The target is the CpXC domain-containing protein from Archaeoglobus.

Target sequence: MSLPVRVKIKCPGCGEWFETGYWASINLMVEPLSEEDVEERITHQCSHCGKKIVLPPDLLVTSEEWLIFEADREQEKIEIEFLD

Starting nanobody, numbered sequentially along the chain: DVQLVESGGGLVQPGGSLRLSCAASGRLSLLSRIGWFRQAPGKEREFVVAIRTLGGIVDAVSLEGRFTISRDNAKNTVYLQINSLRPEDTAVYYCASMGWSVSAPPTEPEDYAYWGQGTLVTVSS

In silico complex, binder last:
Amino acid sequence: MSLPVRVKIKCPGCGEWFETGYWASINLMVEPLSEEDVEERITHQCSHCGKKIVLPPDLLVTSEEWLIFEADREQEKIEIEFLD
Amino acid sequence: DVQLVESGGGLVQPGGSLRLSCAASGRLSLLSRIGWFRQAPGKEREFVVAIRTLGGIVDAVSLEGRFTISRDNAKNTVYLQINSLRPEDTAVYYCASMGWSVSAPPTEPEDYAYWGQGTLVTVSS
């Protein structure tokens, strides 16, 4: 079971920073979730302009593989700041 | 910095099969929702099929399941298998990625941030 951490994300639509809950790890072997549930956890809505963005976890564990997304976040130049 | 490179296009006869590849470079994971589009001469770019992060597939109903998408994460490559080829499938096929900063349905080309240069498939007798 994982819990979200508090972060700020710079909205790519309006440029404003907004707070959201971020799941750094999603482990489907421990907490079975549907694809829709996973998508909900990684989708974040800007409190300023309402744009929805997708921010993957750092690690997603499935029955078949461990998927690491840190490079994707760096490549996309996603600006995130951890608040805790 | 992100590049998507399609390959595998060519000349095939009706009823034949072809497998296209889409390789990502620049460290972009193809788990960022990858779609295939095509553009026939004189027509607009058309959605073919997409794969979601956990492997869920969204396909164009009009293509009758003849187009199958798959992913090999170890090779950072997505494949498009095209079966029962018809002359009307002649088109340039494009691989595209939505990236991670957009939440949108996978069917609209304007919502895709990264595009390959395309690979030509020609179906003729």

Every structure and binding outcome here is a prediction, with no measured affinity behind it.

The first step changes threonine 53 to glutamine, leucine 54 to isoleucine and glycine 56 to proline, all in the nanobody's CDR2, and is predicted to diminish binding. All three original residues hydrogen-bond through their backbones to the target's Glu35, whereas the variant cannot be placed reliably. Proline, lacking a backbone NH, is a plausible culprit, though the edits are not separated. The starting design remains the running best.

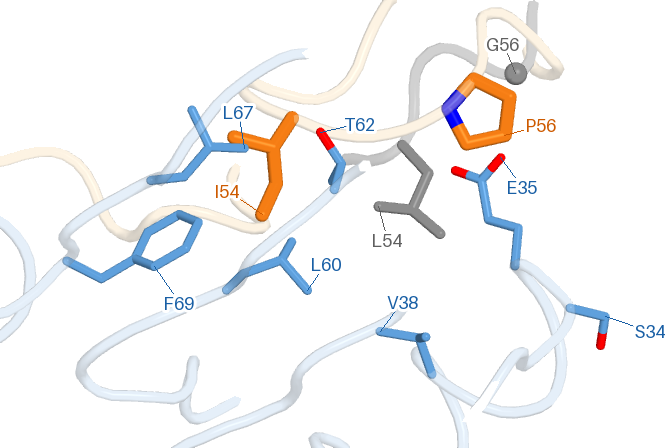
Leucine 54 to isoleucine and glycine 56 to proline, laid onto the earlier pose near target Glu35, Val38 and Leu60, with old side chains gray, new ones orange and target residues blue. In every panel, a dashed line is a polar contact in that particular model; the description keeps to bonds found in a majority of the models.

Next come leucine 28 to lysine in CDR1, with threonine 53 to leucine and leucine 54 to isoleucine in CDR2. The variant ranks higher and becomes the running best. Leu53 trades a backbone hydrogen bond for packing against the target's Leu60. Ile54 keeps its bond to Glu35 and its packing on target Leu28, Glu35 and Val38, and adds Ser34 and Leu60. Lys28 has no lasting contact, while nearby Arg27 gains a salt bridge to target Glu76. Better cover of the hydrophobic patch around Leu60 may explain the gain, but no single edit can claim it.

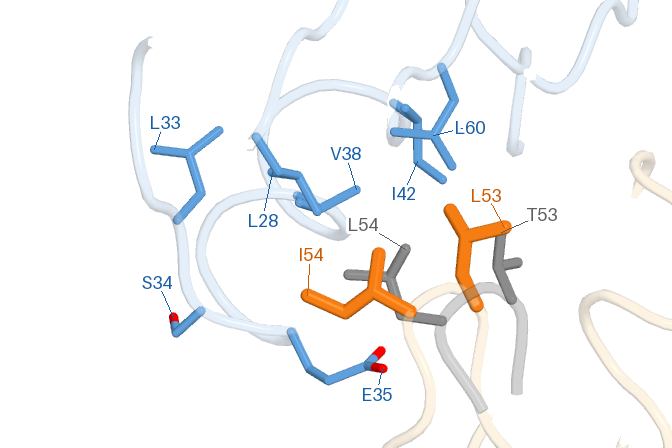
Threonine 53 to leucine and leucine 54 to isoleucine, with target Leu28, Ser34, Glu35, Val38 and Leu60.

Arginine 27 to asparagine, serine 29 to leucine and serine 32 to aspartate in CDR1, plus glycine 56 to asparagine in CDR2, come out behind in the prediction. The pose shifts. Asn27 makes hydrogen bonds but cannot keep the salt bridge to target Glu76, and Leu29 packs on target Asp72 where serine hydrogen-bonded to it. Asp32 and Asn56 only graze the target, and the binder's Arg52 loses its salt bridge to Glu35. Shedding positive charge probably suits this acidic surface poorly.

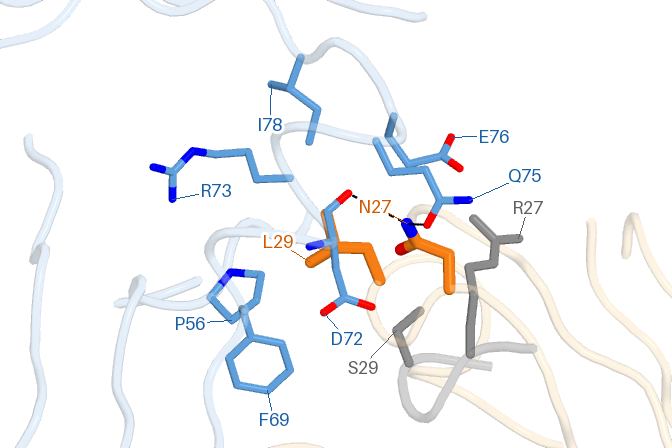
Arginine 27 to asparagine and serine 29 to leucine, with the old binder laid onto the new pose beside target Asp72, Gln75 and Glu76.

The following step combines lysine 28 to leucine in CDR1 with leucine 53 to proline, isoleucine 54 to phenylalanine and isoleucine 57 to threonine in CDR2. It ranks far lower, and no convincing complex emerges. Lys28 and Ile57 had no stable contacts, so suspicion falls on 53 and 54, where a constrained backbone and a bulky ring could spoil the fit against the target's Glu35 and Leu60.

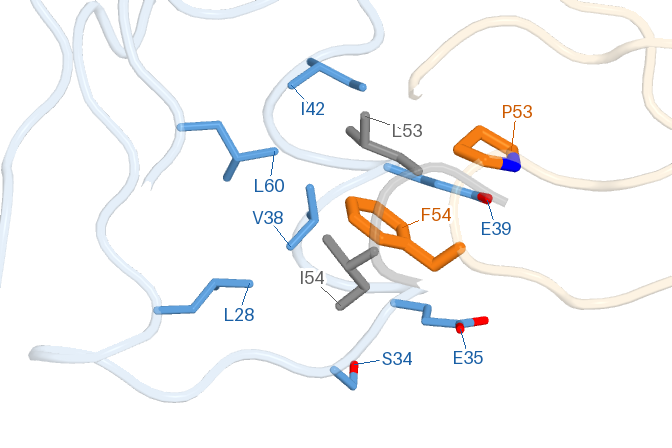
Leucine 53 to proline and isoleucine 54 to phenylalanine, with target Leu28, Glu35, Val38 and Leu60.

Glycine 56 to serine, alone in CDR2, is predicted to boost binding and is carried forward. Glycine offered the target's Glu35 only a backbone hydrogen bond. Serine keeps that, packs against the glutamate and adds a side-chain hydrogen bond. A small hydroxyl is a natural partner for a carboxylate, and the extra bond likely accounts for the gain.

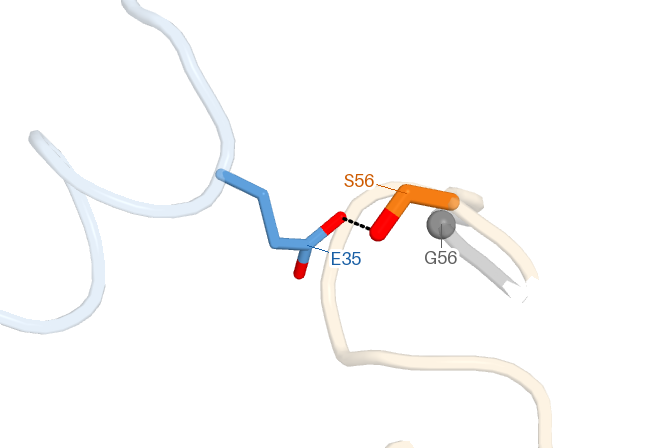
Glycine 56 to serine, beside target Glu35.

Isoleucine 54 to aspartate in CDR2, with tryptophan 100 to alanine and serine 101 to tyrosine in CDR3, falls far behind in the prediction. The binding mode becomes uncertain. Aspartate brings negative charge to a hydrophobic site beside the target's Glu35, and alanine removes a ring that lay across target Val54, Pro56, Phe69, Asp72 and Glu76. Either could be enough. Ser101 made only glancing contact, so the tyrosine's part is unclear.

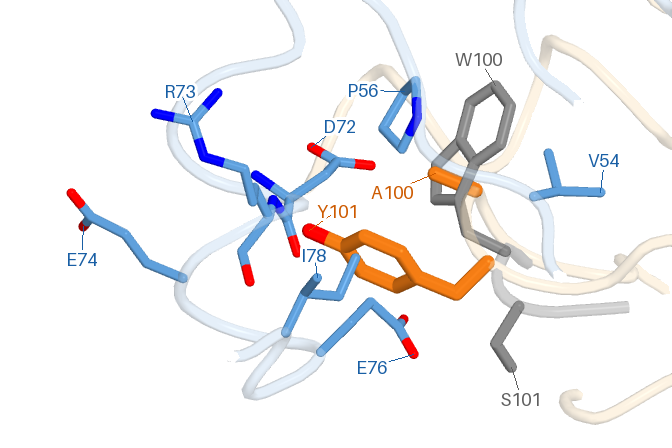
Tryptophan 100 to alanine and serine 101 to tyrosine, laid onto the earlier pose near target Val54, Pro56, Asp72 and Glu76.

Serine 56 to lysine in CDR2 ranks about level with the running best, which keeps its serine. Lysine preserves the backbone bond and packing at target Glu35, but exchanges the side-chain hydrogen bond for a salt bridge to Glu36. The two polar interactions appear to be worth about the same.

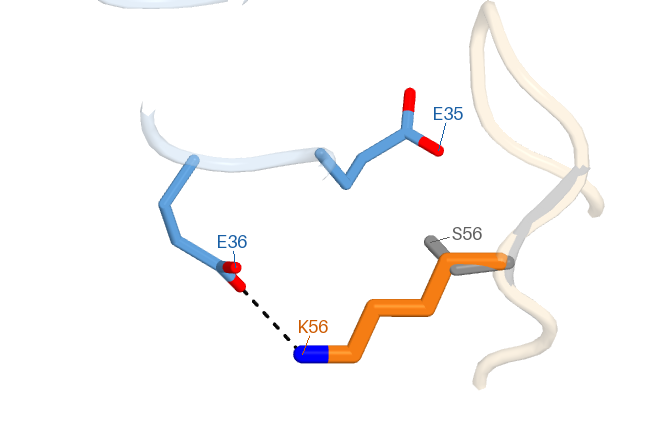
Serine 56 to lysine, with target Glu35 and Glu36.

Leucine 53 to arginine and serine 56 to proline in CDR2, together with valine 102 to glycine in CDR3, are predicted to diminish binding sharply. No dependable pose is found. In the running best, Leu53 rests on target Leu60 and, like Ser56, bonds to Glu35 through its backbone. Arginine puts a charge by that hydrophobic residue, and proline removes both donors at 56. Val102 hardly reached target Val54, so its loss seems the lesser concern.

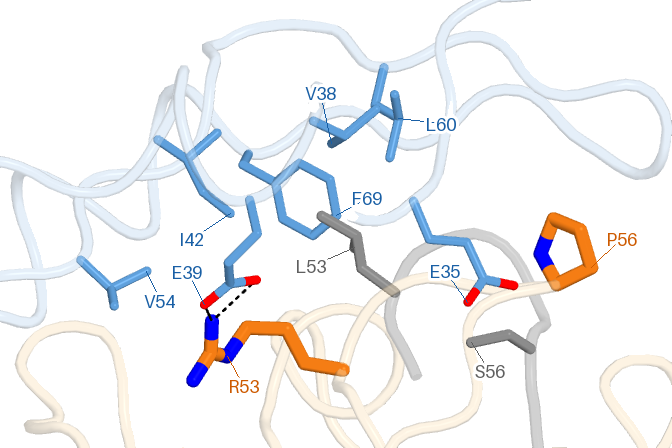
Leucine 53 to arginine and serine 56 to proline, with target Glu35, Val38, Ile42 and Leu60.

With arginine 27 to leucine and arginine 33 to threonine in CDR1, and leucine 53 to glycine in CDR2, the design ranks much lower. Its placement is unresolved. The edits remove the charge that paired with target Asp72 and Glu76, the arginine that lay on target Val54, and the side chain that covered Leu60. The cost cannot be divided among them.

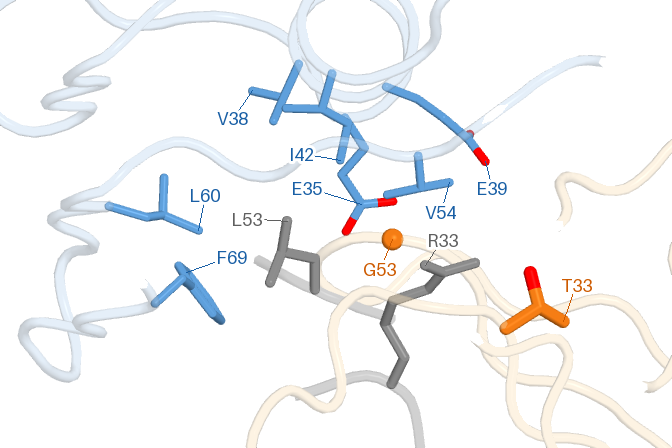
Leucine 53 to glycine and arginine 33 to threonine, with target Glu35, Val38, Val54 and Leu60.

Arginine 27 to glutamate and serine 29 to arginine in CDR1, with leucine 53 to phenylalanine and isoleucine 54 to valine in CDR2, come out far behind in the prediction. Val54 keeps isoleucine's contacts, and Phe53 reaches beyond Leu60 to target Val38, Ile42, Pro57 and Phe69. However, Glu27 loses the salt bridges to target Asp72 and Glu76, and Arg29, though it pairs with Glu76, gives up serine's hydrogen bond to Asp72. The trouble may lie in CDR1; wider packing in CDR2 does not rescue the variant.

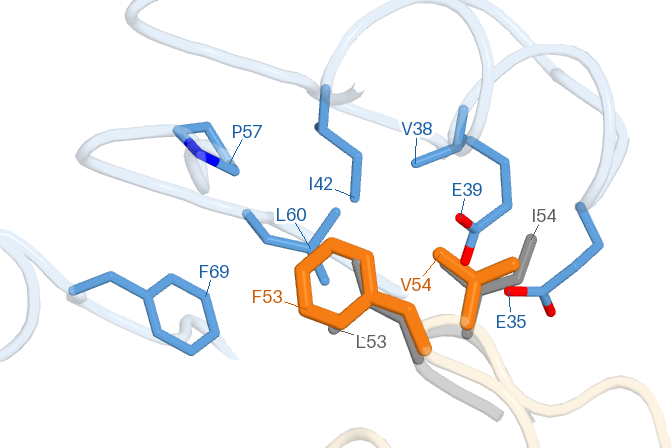
Leucine 53 to phenylalanine and isoleucine 54 to valine, with target Glu35, Val38, Ile42, Leu60 and Phe69.

Serine 29 to leucine, now by itself in CDR1, is predicted to diminish binding greatly. Serine packs on the target's Phe69 and hydrogen-bonds to Asp72, while leucine holds no consistent contact here. Since leucine did pack in the earlier shifted pose, which also ranked lower, the common loss seems to be the small hydroxyl that serves Asp72.

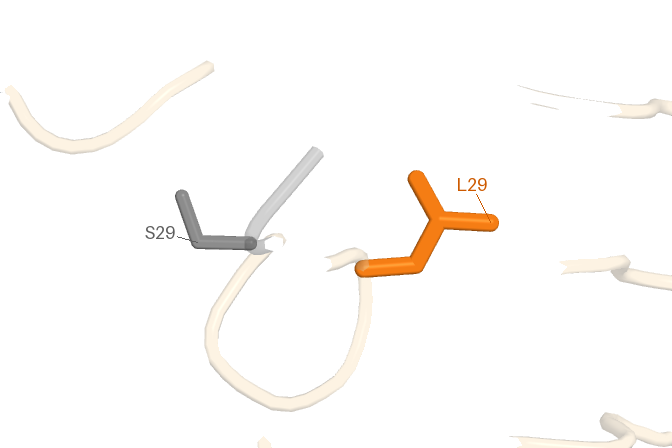
Serine 29 to leucine, with the old binder laid onto the new pose and no target residue near enough to draw.

The next step makes serine 32 to isoleucine in CDR1, and leucine 53 to phenylalanine and isoleucine 54 to leucine in CDR2. It ranks far lower. Ile32 touches target Phe69 just as serine did. Phe53 again spreads over the hydrophobic patch but loses its backbone bond to Glu35, and the new leucine at 54 lets go of target Leu28 and Leu60. The binder's Arg52 also loses its salt bridge to Glu36, suggesting that the loop sits less well as a whole.

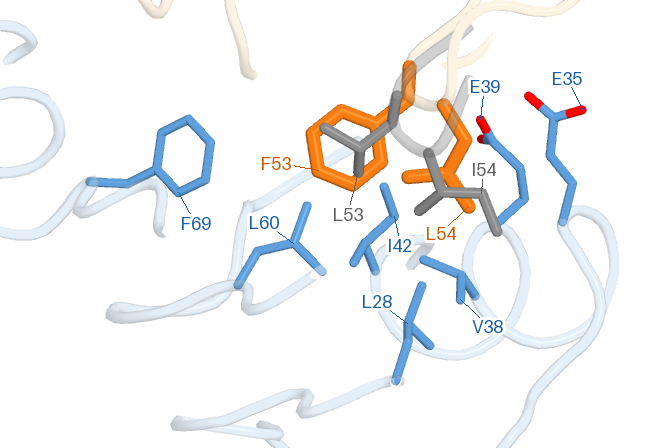
Leucine 53 to phenylalanine and isoleucine 54 to leucine, with target Leu28, Glu35, Val38, Ile42 and Leu60.

Arginine 27 to tyrosine in CDR1 leaves predicted binding essentially unchanged, and arginine stays. Tyrosine forfeits the salt bridges to target Asp72 and Glu76 and the hydrogen bond to Gln75, but still packs on Asp72 and Gln75 and hydrogen-bonds to Glu76. A long side chain with a donor apparently suffices, even without charge.

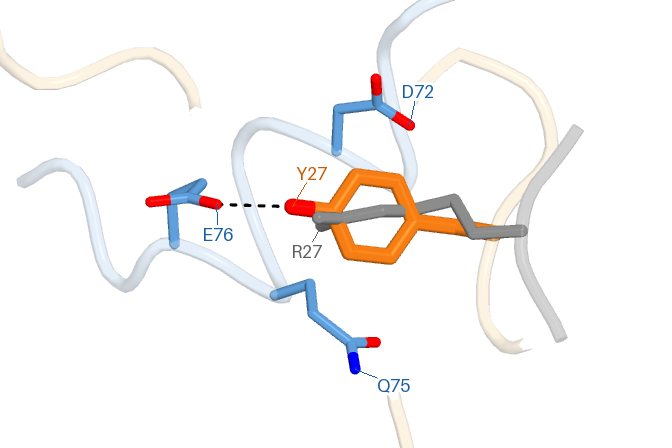
Arginine 27 to tyrosine, with target Asp72, Gln75 and Glu76.

Isoleucine 54 to histidine in CDR2 comes out far behind in the prediction. Isoleucine nestles among the target's Leu28, Glu35, Val38 and Leu60, whereas the histidine variant finds no credible pose. A flat, polar ring is probably a poor match for this largely aliphatic site.

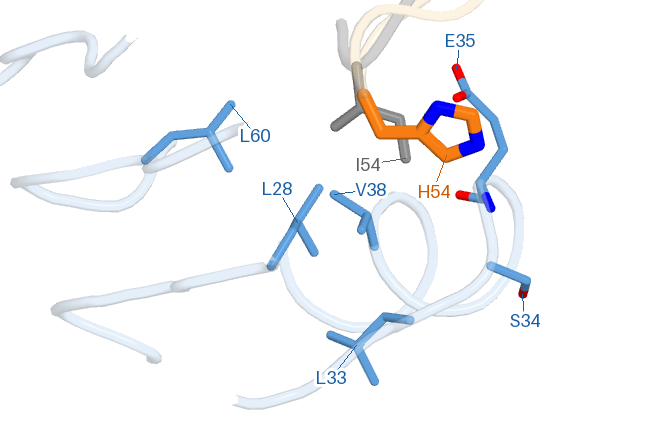
Isoleucine 54 to histidine, with target Leu28, Glu35, Val38 and Leu60.

Serine 56 to proline, as a lone CDR2 edit, ranks far lower. The complex can no longer be modelled with confidence. Proline has neither the backbone NH nor the hydroxyl to offer target Glu35, and it restricts the loop's shape. This edit could therefore explain much of the loss in both earlier combinations that contained it.

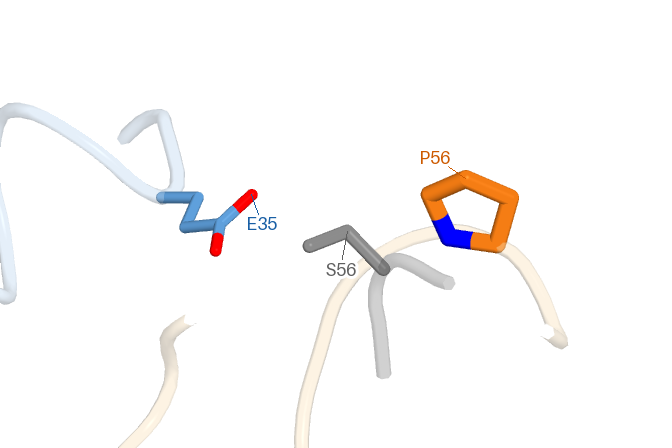
Serine 56 to proline, beside target Glu35.

Arginine 27 to asparagine in CDR1, leucine 53 to tyrosine and serine 56 to histidine in CDR2, and tryptophan 100 to leucine in CDR3 are together predicted to diminish binding. Asn27 retains only packing on target Gln75. Tyr53 leaves Leu60 for Glu39 and Ile42, and His56 keeps the backbone bond to Glu35 but not the side-chain one. Leu100 covers just Pro56 and Glu76 of the target and cannot hydrogen-bond to Asp72. A new salt bridge from the binder's Arg52 to Glu39 seems too little to compensate.

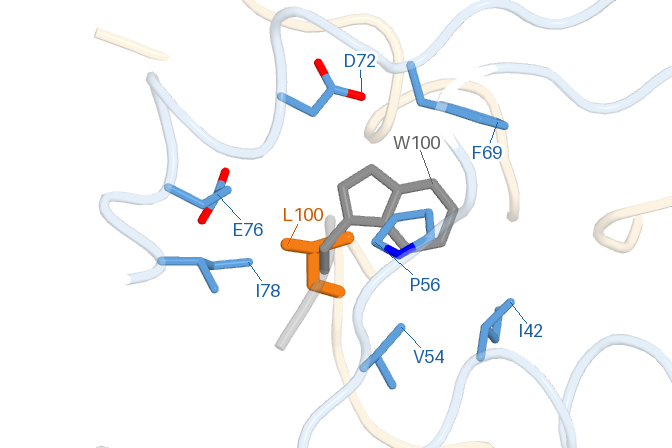
Tryptophan 100 to leucine, with target Val54, Pro56, Phe69, Asp72 and Glu76.

Leucine 30 to isoleucine and isoleucine 34 to methionine in CDR1, with methionine 98 to arginine and valine 102 to tyrosine in CDR3, come out ahead in the prediction and give a new running best. Only Tyr102 touches the target, laying its ring against Lys51 where valine merely brushed Val54. Elsewhere the binder's Lys28 gains a salt bridge to Glu65 and packing on Leu67, and Arg27 reaches Ala71. The other edits might reposition the loops from within, but the contacts do not establish which change matters.

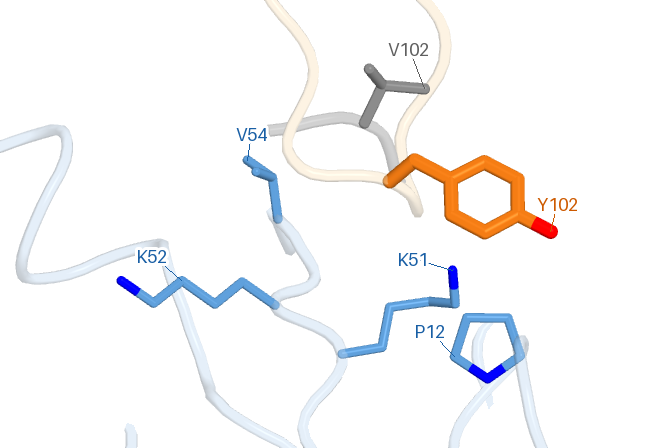
Valine 102 to tyrosine, with target Pro12, Lys51, Lys52 and Val54.

Leucine 53 to proline, alone in CDR2, is predicted to diminish binding substantially. Proline loses the backbone bond to target Glu35 and only skims Leu60. The binder's Ile54 loses its own bond to Glu35, and Arg52 its salt bridge to Glu36, so the disturbance appears to spread along the loop.

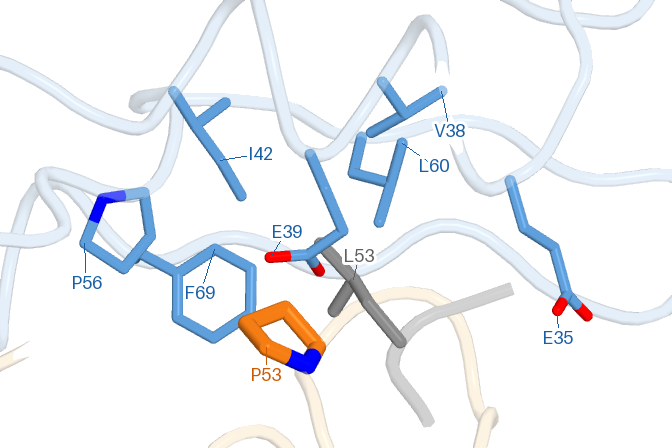
Leucine 53 to proline, with target Glu35, Glu39, Leu60 and Phe69.

Serine 32 to tryptophan in CDR1, glycine 55 to lysine in CDR2 and tryptophan 100 to tyrosine in CDR3 rank far lower. Trp32 packs on target Pro56 and Phe69, which serine scarcely reached or missed, and Lys55 keeps glycine's backbone bond to Glu35. Tyr100 picks up target Ile78 but loses Val54, Phe69 and the hydrogen bonds to Asp72 and Glu76. The binder's Leu53 also slips off Leu60. The added bulk may unseat the loops, though the edits cannot be judged individually.

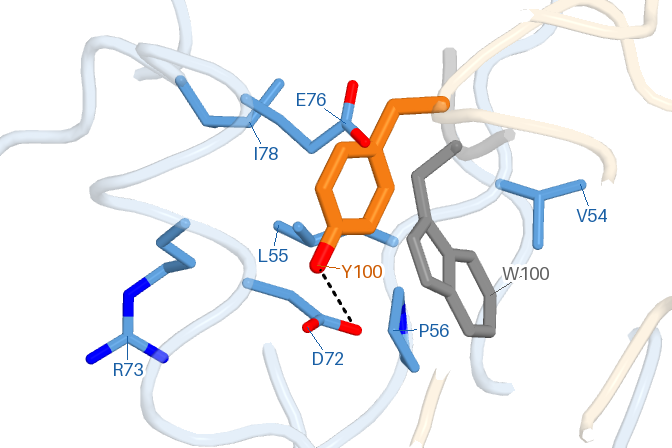
Tryptophan 100 to tyrosine, with target Val54, Pro56, Asp72, Glu76 and Ile78.

The best design overall carries Lys28, Ile30, Met34, Leu53, Ile54, Ser56, Arg98 and Tyr102. It ranks far higher than the start, with moderate confidence in its predicted interface.

Final sequence: DVQLVESGGGLVQPGGSLRLSCAASGRKSILSRMGWFRQAPGKEREFVVAIRLIGSIVDAVSLEGRFTISRDNAKNTVYLQINSLRPEDTAVYYCASRGWSYSAPPTEPEDYAYWGQGTLVTVSS

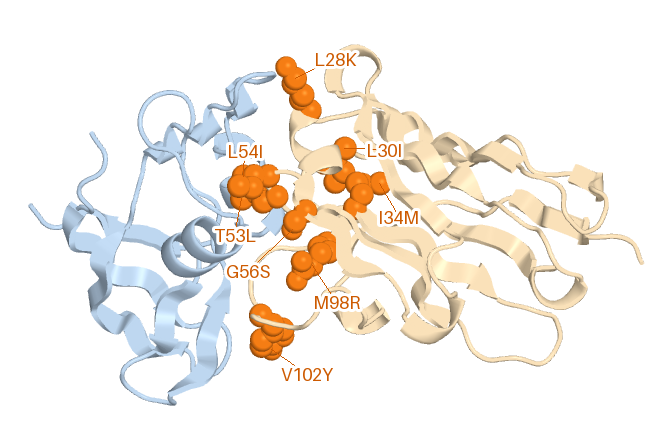
The whole final complex, with the target pale blue, the binder pale orange and side chains that differ from the start as orange spheres.

Against this target, the predictions favor a CDR2 whose backbone at 53 to 56 hydrogen-bonds to Glu35, with Arg52 pairing with Glu36. They favor aliphatic side chains, Leu53 and Ile54, on the patch formed by target Leu28, Val38 and Leu60, and serine or lysine at 56. In CDR1 they prefer arginine or tyrosine at 27 and a small hydroxyl at 29, facing the acidic helix around Asp72, while Lys28 can reach Glu65. In CDR3 the best design keeps the broad ring of Trp100 over target Val54, Pro56 and Phe69, backbone bonds from Ser101 and Ser103 to the target's strand, and Tyr102 against Lys51. The clearest things to avoid are proline at 53 or 56, histidine at 54 and leucine at 29. Acidic residues at the interface, aromatics at 53 and replacements for Trp100 also fare poorly in the predictions, although only alongside other edits.